Scientist: This site mixes exposed aromatic rings with acidic and basic side chains, so a binder must cover greasy surface without stranding charges. The target is a DUF433 domain-containing protein from an Anaerolineae bacterium, and the binder is a nanobody.

Target: MSRETEYFSMTYIERKPNTTMYRVKGKGVTVAFLVDYIDDPEWPVARIAKAYGLTPAEIHAAWAFYYDHQAEIDEARRRNHEFYESLPSYREYFERKQRETNNEERSEER

Starting nanobody: QVQLVESGGGLVQAEGSLRLSCLVSGDIFSDYAMGWYRQAPGKQREFVARIDYLGLTLYADSVRGRFTISKDNSKKTLYLQMGSLQPEDTAVYYCRLKSGGDYWGQGTQVTVSS

The two are predicted to dock like this:
């Protein structure tokens, strides 16, 4: 029997070399992405888990990790963004849409 | 400021097809999710389909096999290809973006006549 307090650590979160975004270990999903769902009544943990192939432990670990690293994660997410050009007029938008093809990419379900 | 503009709605005969588009503008996170919701008169808004930055898709059971969600990253546009349309698909269709917050478009009306 141990006579001392036992301490346990578990590794759920990774950041690959030369990247800024934290992810669930071995998965492509970012911690910041999962943060968007903390208080989303449409997306309980069970639904997130099923959709992304995650365990409840991984999801809760991502949220716990965020709360310990909020400023760093928010900054990294802000640096990983896509800027989409604003459309100055509604007419320009519709003219552009009429020129675009109707071909669509196939979706994948995972 | 993020803006979502839907288009492609209209009147169509049962068993017909429509393609909805949602143009995204503004500054969004690279780890986003986008989707479609719909609301028929007197009913609650319901989930239709979504796609995320990983390319994973989800569909409501009522539309699986008939609707296809996709995105064109070069055109910054989300699509919903709707086939085998039925009168029960009549609703206002809304584009939704989840990227550090919730963003909704104005909606586009789809009406399927019998």
């Amino acid at each position: 029997m141990s006579r001392e307090t036992e301490y346990f650590s578990m590794t759920y979160i990774e950041r690959k070399p030369n990247t800024t975004m934290y992810r669930v270990k071995g998965k492509g999903v970012t911690v910041a992405f999962l943060v968007d769902y903390i208080d989303d009544p449409e997306w309980p943990v069970a639904r997130i888990a099923k959709a992304y192939g995650l365990t409840p432990a991984e999801i809760h670990a991502a949220w716990a990790f965020y709360y310990d690293h909020q400023a760093e994660i928010d900054e990294a997410r802000r640096r990983n963004h896509e800027f989409y050009e604003s459309l100055p007029s509604y007419r320009e938008y519709f003219e552009r849409k009429q020129r675009e093809t109707n071909n669509e990419e196939r979706s994948e379900e995972r | 400021q993020v803006q979502l503009v839907e288009s492609g709605g209209g009147l169509v005969q049962a068993e017909g097809s429509l393609r909805l588009s949602c143009l995204v503008s503004g500054d969004i996170f690279s780890d986003y999710a986008m989707g479609w919701y719909r609301q028929a008169p007197g009913k609650q808004r319901e989930f239709v389909a979504r796609i995320d930055y990983l390319g994973l898709t989800l569909y409501a059971d009522s539309v699986r096999g008939r609707f296809t969600i996709s995105k064109d990253n070069s055109k910054k546009t989300l699509y919903l290809q709707m086939g085998s349309l039925q009168p029960e698909d009549t609703a206002v269709y809304y584009c939704r973006l989840k990227s550090g917050g919730d963003y909704w478009g104005q909606g586009t009306q789809v009406t399927v006549s019998s």

Colleague: All structures and binding effects here are predicted, not measured. Numbering runs sequentially along each chain, not by an antibody scheme. Each round mutates the parent, the best nanobody so far.

Scientist: In CDR1, Asp27 hydrogen-bonds to target His81, and Phe29 lies against target Arg77 and Arg78. Do Asp27 to Trp and Phe29 to Tyr together raise binding?

Colleague: They do, in the prediction, and this becomes the parent. Trp27 spreads across target His81, Glu82 and Phe83, while Tyr29 stays against the arginines. The indole's broader coverage may outweigh some lost framework contact with target Tyr93, but neither mutation can be credited alone.

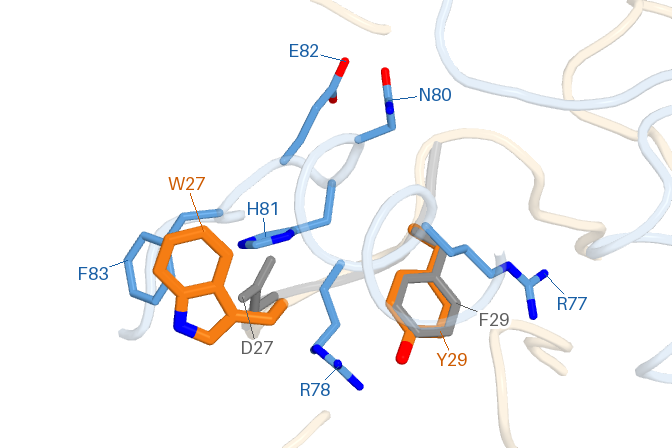
Asp27 to Trp and Phe29 to Tyr near target Arg77, Arg78 and His81 to Phe83, with old side chains gray, new ones orange and target residues blue. Throughout, dashed lines are the polar contacts of just the one model drawn; some don't hold up in repeat predictions, and the text doesn't count them.

Scientist: Gly26 in CDR1 pairs its backbone with target Tyr84, and Arg96 in CDR3 forms salt bridges with target Asp40 and Glu42. Do Gly26 to Met and Arg96 to Asn improve complementarity?

Colleague: No, predicted binding worsens greatly. Met26 only grazes Tyr84, and Asn96 has no lasting contact. Binder Asp102 also ends up near target Asp40, so repulsion may compound the lost pairing and salt bridges.

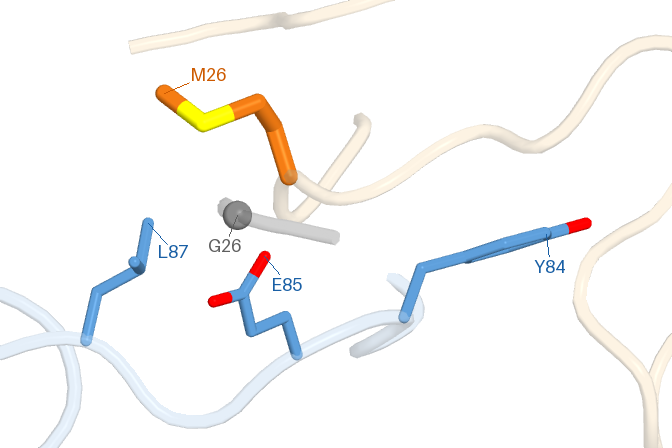
Gly26 to Met beside target Tyr84, Glu85 and Leu87.

Scientist: Gly100 in CDR3 hydrogen-bonds through its backbone to target Asp36. How would you characterise Gly100 to Val combined with Gly26 to Tyr, at the Tyr84 pairing?

Colleague: The modelled bound state is severely destabilised, with no reliable pose. Either glycine may provide room or backbone angles that larger residues cannot.

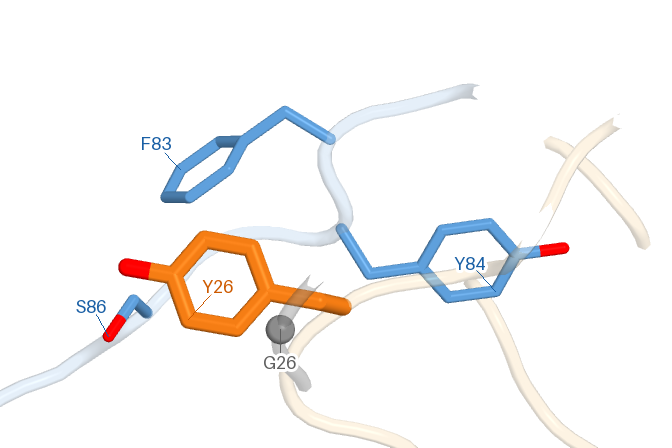
Gly26 to Tyr, laid onto the parent's pose, near target Phe83, Tyr84 and Ser86.

Scientist: Ser99 in CDR3 only brushes target Asp36. Is Ser99 to Val predicted to strengthen or weaken binding?

Colleague: To weaken it substantially. Val99 skims target Asp36 and Arg77, while Trp27 loses target Glu82 and Phe83. A branched side chain might reshape the loop, but the local contacts do not explain so large a drop.

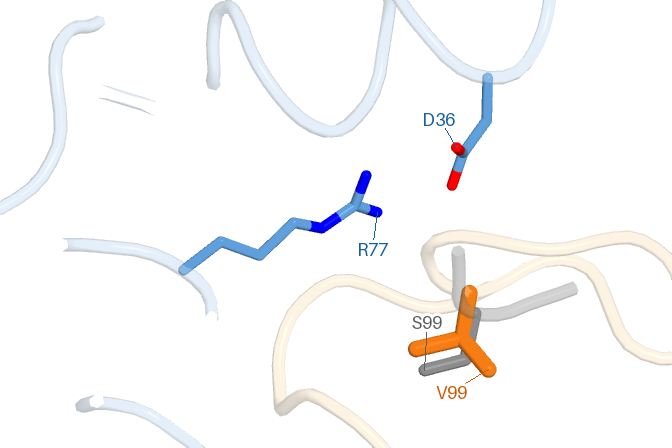
Ser99 to Val near target Asp36 and Arg77.

Scientist: Asp31 in CDR1 hydrogen-bonds to target Thr30, touches Phe33 and forms a salt bridge with Arg77. Lys98 in CDR3 lies along target Asp36 and Tyr37 and pairs with Asp40. Which way does binding move with Asp31 to Gln and Lys98 to His?

Colleague: Steeply downward in the prediction, and the pose becomes uncertain. Glutamine is neutral and histidine mostly so, which probably costs the charge pairing at each position.

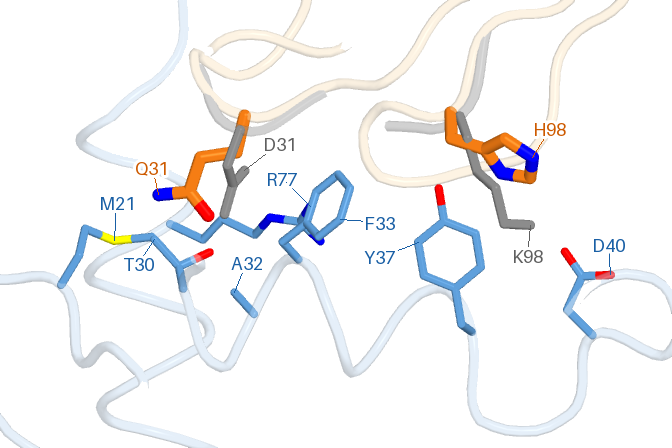
Asp31 to Gln and Lys98 to His, laid onto the parent's pose, near target Thr30, Phe33, Tyr37, Asp40 and Arg77.

Scientist: Tyr32 in CDR1 lightly touches target Phe33 and Tyr84. Would Tyr32 to Phe, with Gly100 to Ala at the Asp36 contact, hurt the grip?

Colleague: Yes, predicted binding falls sharply, without a dependable pose. Only a hydroxyl is removed and a methyl added, so the loops may be finely fitted, though the two effects cannot be separated here.

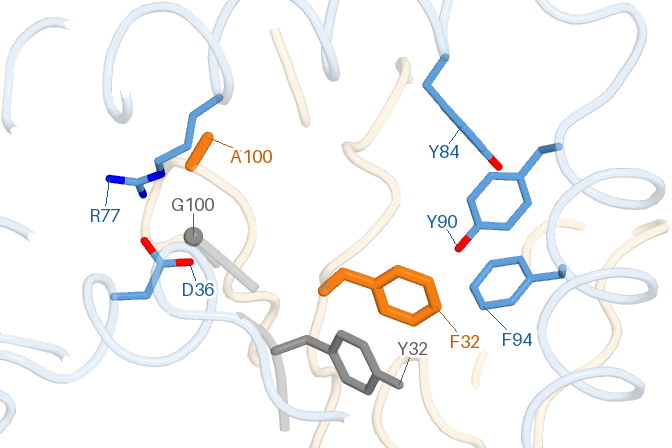
Tyr32 to Phe and Gly100 to Ala, with target Asp36, Arg77, Tyr84, Tyr90 and Phe94.

Scientist: Say whether Gly100 to Arg alone, at that backbone bond to target Asp36, raises binding.

Colleague: It doesn't; predicted binding drops heavily and no convincing pose emerges. Arginine could in principle pair with Asp36, but taken with the valine and alanine variants, this suggests little tolerance for a side chain here.

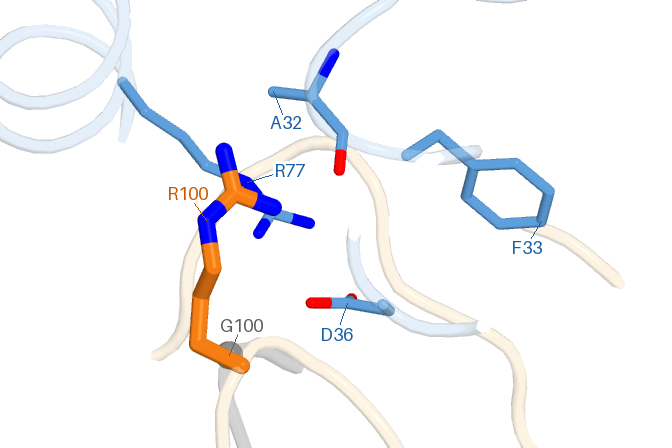
Gly100 to Arg, laid onto the parent's pose, near target Ala32, Phe33, Asp36 and Arg77.

Scientist: Tyr29 rests against target Arg77 and Arg78. Does Tyr29 to Ser improve the fit?

Colleague: No, modelled binding worsens. Ser29 touches and hydrogen-bonds to Arg77 but loses Arg78. Aromatic faces suit arginine's flat, charged end, and a small hydroxyl apparently cannot compensate.

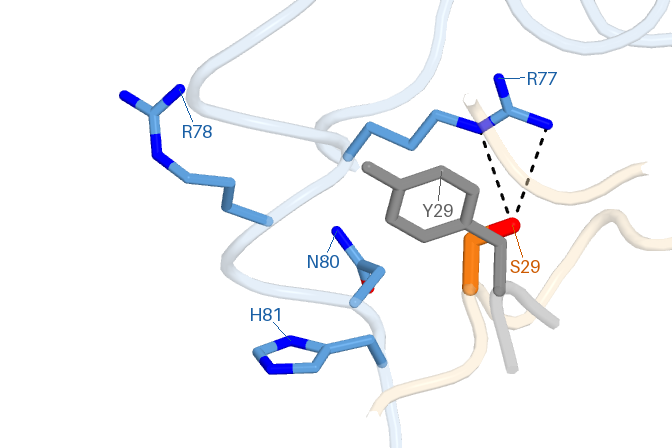
Tyr29 to Ser near target Arg77, Arg78, Asn80 and His81.

Scientist: In CDR2, Arg50 hydrogen-bonds to target Tyr37 and Tyr52, and both it and Leu58 contact target Trp43. What do Arg50 to Gly and Leu58 to Arg do to the bound state?

Colleague: They are predicted to destabilise it greatly, and the nanobody shifts position. Gly50 holds no steady contact, and Arg58 merely grazes target Tyr84. Uncovering the aromatic patch around Trp43 probably removes an anchor.

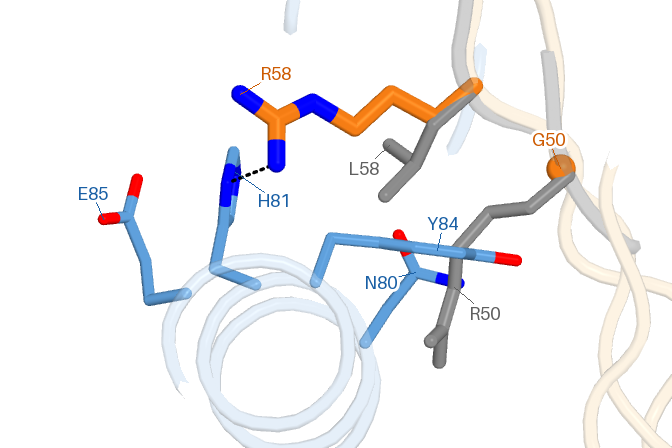
Arg50 to Gly and Leu58 to Arg, with the parent laid onto the new pose, near target Asn80, His81, Tyr84 and Glu85.

Scientist: Asp52 in CDR2 touches target Phe33 and Tyr52, hydrogen-bonding to the tyrosine. Should Asp52 to Asn strengthen or weaken binding?

Colleague: It is predicted to weaken it. Asn52 keeps the packing but loses the hydrogen bond, and binder Arg50 loses its bond to target Tyr37. The carboxylate is likely a better acceptor and may also orient Arg50.

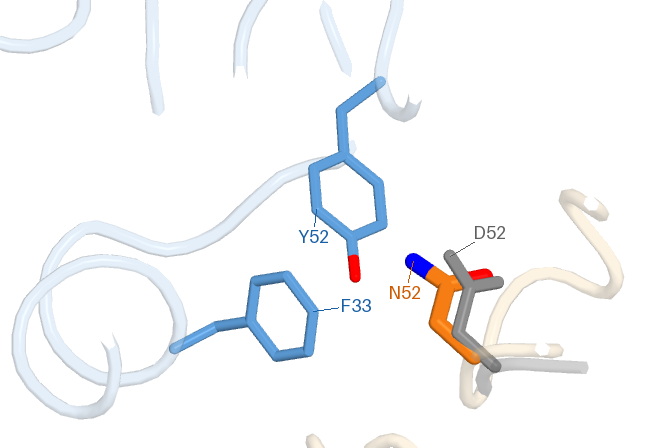
Asp52 to Asn beside target Phe33 and Tyr52.

Scientist: Tyr53 in CDR2 hydrogen-bonds to the backbone of target Gly28 and Thr30 and leans on Phe33. Where does Tyr53 to Thr take binding?

Colleague: Far downward in the prediction, with no trustworthy pose. Threonine retains a hydroxyl but probably lacks the reach for that backbone, and it has no ring for Phe33.

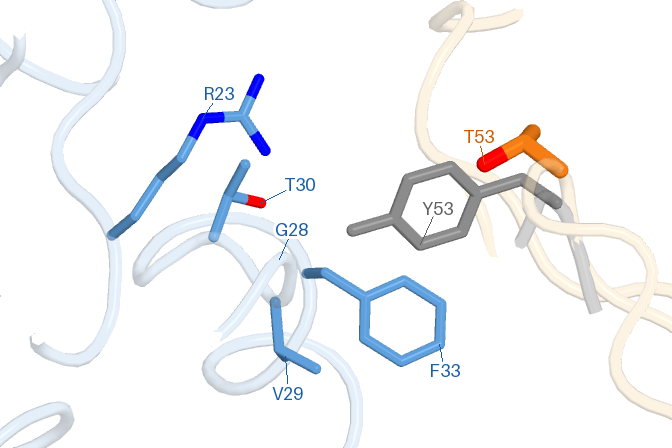
Tyr53 to Thr near target Gly28, Val29, Thr30 and Phe33.

Scientist: Ala33 in CDR1 contacts target Phe33. Would Ala33 to Ile, with Asp31 to Pro at the Arg77 salt bridge, hurt the grip?

Colleague: Yes, expected binding is much weaker, and the pose is unresolved. Proline removes the charge and constrains the backbone, while isoleucine may crowd Phe33; either could be responsible.

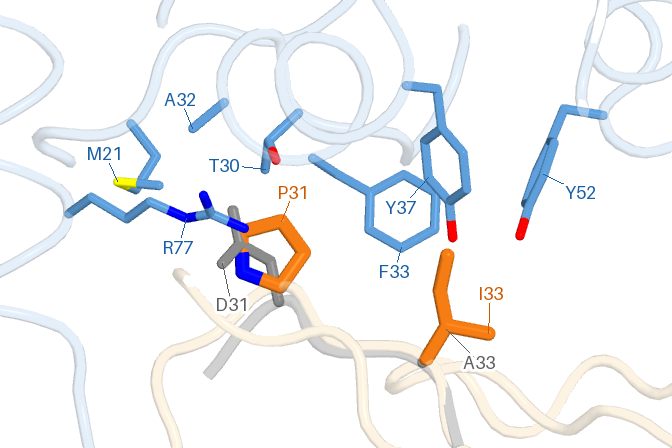
Asp31 to Pro and Ala33 to Ile, laid onto the parent's pose, near target Thr30, Phe33, Tyr37 and Arg77.

Scientist: Take Tyr32 to Arg, on the fringe of target Phe33 and Tyr84, with Arg50 to Val, facing target Tyr37, Trp43 and Tyr52. Does that raise binding?

Colleague: It doesn't; predicted binding plunges, and no pose is credible. Valine, like glycine, cannot supply Arg50's hydrogen bonds, although the new charge at position 32 may contribute.

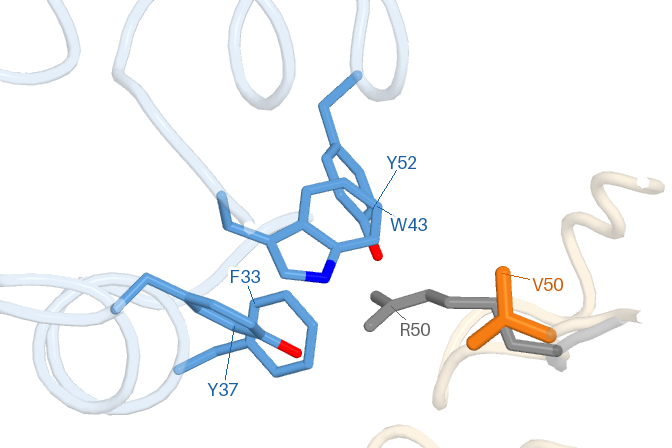
Arg50 to Val, laid onto the parent's pose, near target Phe33, Tyr37, Trp43 and Tyr52.

Scientist: Back to Tyr29, against target Arg77 and Arg78. Does Tyr29 to Trp improve complementarity?

Colleague: No, computed binding worsens greatly. Trp29 keeps Arg77 but trades Arg78 for target His81. Serine also loses Arg78, so a six-membered ring may fit these arginines best, though that hardly explains the size of this drop.

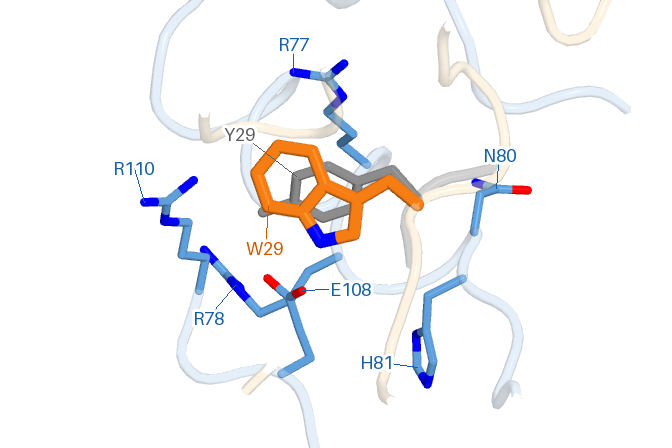
Tyr29 to Trp near target Arg77, Arg78, Asn80 and His81.

Scientist: How does Asp31 to Gln alone, at target Thr30, Phe33 and Arg77, affect the bound state?

Colleague: It is strongly destabilised in the prediction, with no reliable pose. This mutation is thus damaging even with Lys98 intact. The position seems to need a short, negatively charged side chain to link Thr30 and Arg77.

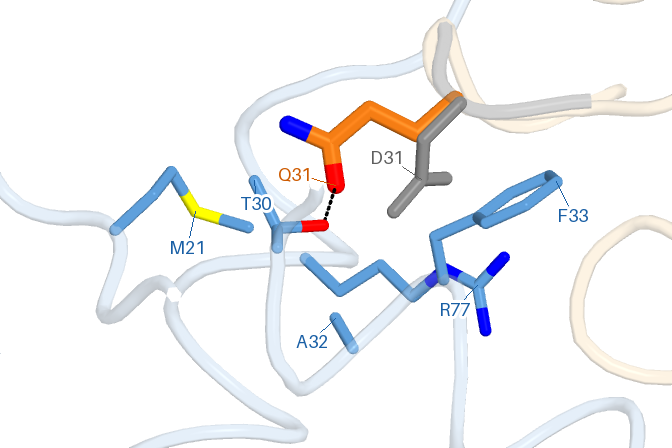
Asp31 to Gln near target Thr30, Ala32, Phe33 and Arg77.

Scientist: Ile28 in CDR1 pairs its backbone with target Glu82 and sets its side chain against Tyr84. Is Ile28 to Trp predicted to strengthen or weaken binding?

Colleague: To strengthen it, making this the parent. Trp28 preserves the pairing and covers Glu82 as well as Tyr84. Trp27 exchanges Glu82 for target Arg78, and binder Ser30 gains hydrogen bonds to Glu82 and the His81 backbone. The wider ring probably helps seat CDR1 along this strand.

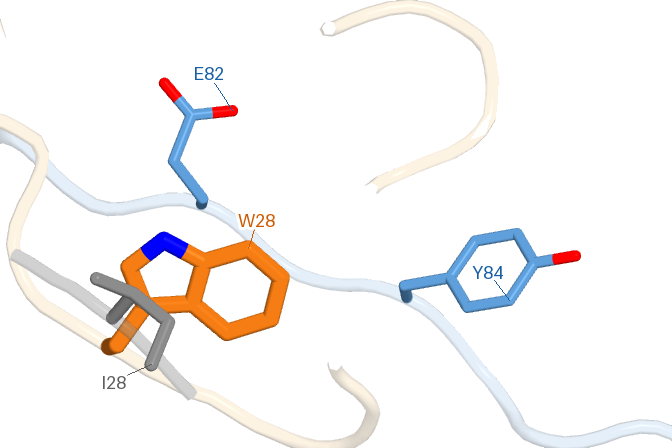
Ile28 to Trp beside target Glu82 and Tyr84.

Scientist: In this parent, Tyr32 just brushes target Phe33. Which direction does binding move with Tyr32 to Phe alone?

Colleague: Downward, as predicted. Phe32 makes the same faint contact, so the interface offers no explanation. The hydroxyl might support the nanobody's own loop shape.

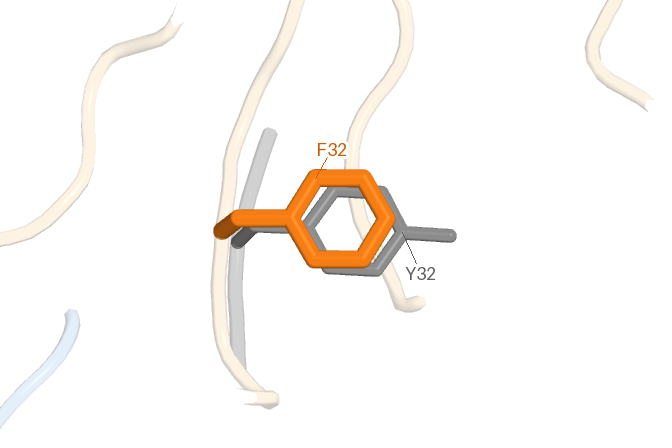
Tyr32 to Phe, with no target residue close enough to be drawn.

Scientist: Asp31 pairs with target Arg77, and Arg96 with target Asp40 and Glu42. Would Asp31 to Leu and Arg96 to Trp hurt the grip?

Colleague: Yes, predicted binding weakens drastically, and the pose is in doubt. Hydrophobic replacements probably leave those target charges without partners, consistent with the other variants at both positions.

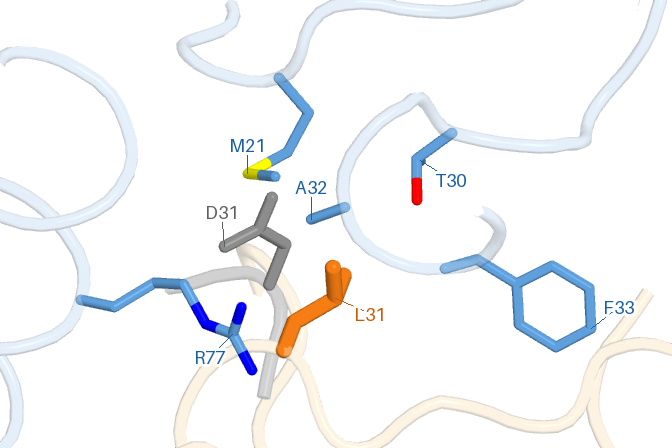
Asp31 to Leu near target Thr30, Ala32, Phe33 and Arg77.

Scientist: Which design comes out best overall?

Colleague: The one carrying Asp27 to Trp, Ile28 to Trp and Phe29 to Tyr. It is predicted to bind far better than the start, with a confidently modelled interface.

Final nanobody: QVQLVESGGGLVQAEGSLRLSCLVSGWWYSDYAMGWYRQAPGKQREFVARIDYLGLTLYADSVRGRFTISKDNSKKTLYLQMGSLQPEDTAVYYCRLKSGGDYWGQGTQVTVSS

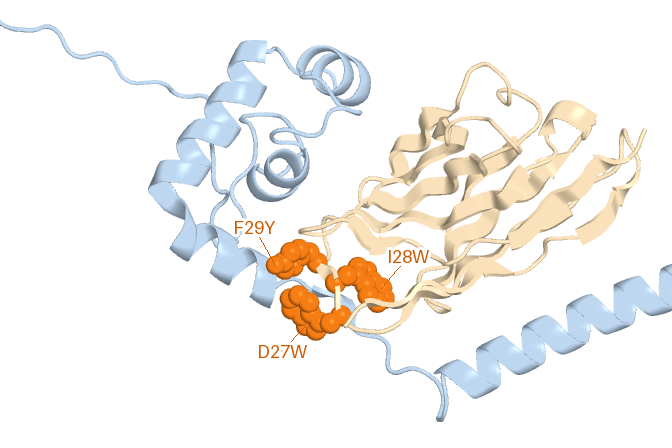
The final complex, with the target pale blue, the binder pale orange and side chains that differ from the start as orange spheres.

Scientist: So what does this target want from a binder?

Colleague: The predictions favor an aromatic CDR1 along target Arg77 to Tyr84: tryptophans at binder positions 27 and 28, and tyrosine at 29 rather than serine or tryptophan. The backbone pairing through Gly26, Trp28 and Ser30 accompanies that packing.

They also favor matched charges, with Asp31 facing target Arg77, and Arg96 and Lys98 facing the acidic patch around target Asp40. In CDR2, they favor Arg50, Asp52 and Tyr53 for hydrogen bonds amid the target's rings, with Leu58 against target Trp43. The evidence for Gly26, Arg50, Leu58, Arg96 and Lys98 comes only from paired mutations.

What they disfavor is neutralising those charges, shortening Tyr53, adding bulk at Gly26, Ser99 or Gly100, and assuming that a residue with little contact, such as Tyr32, is free to change.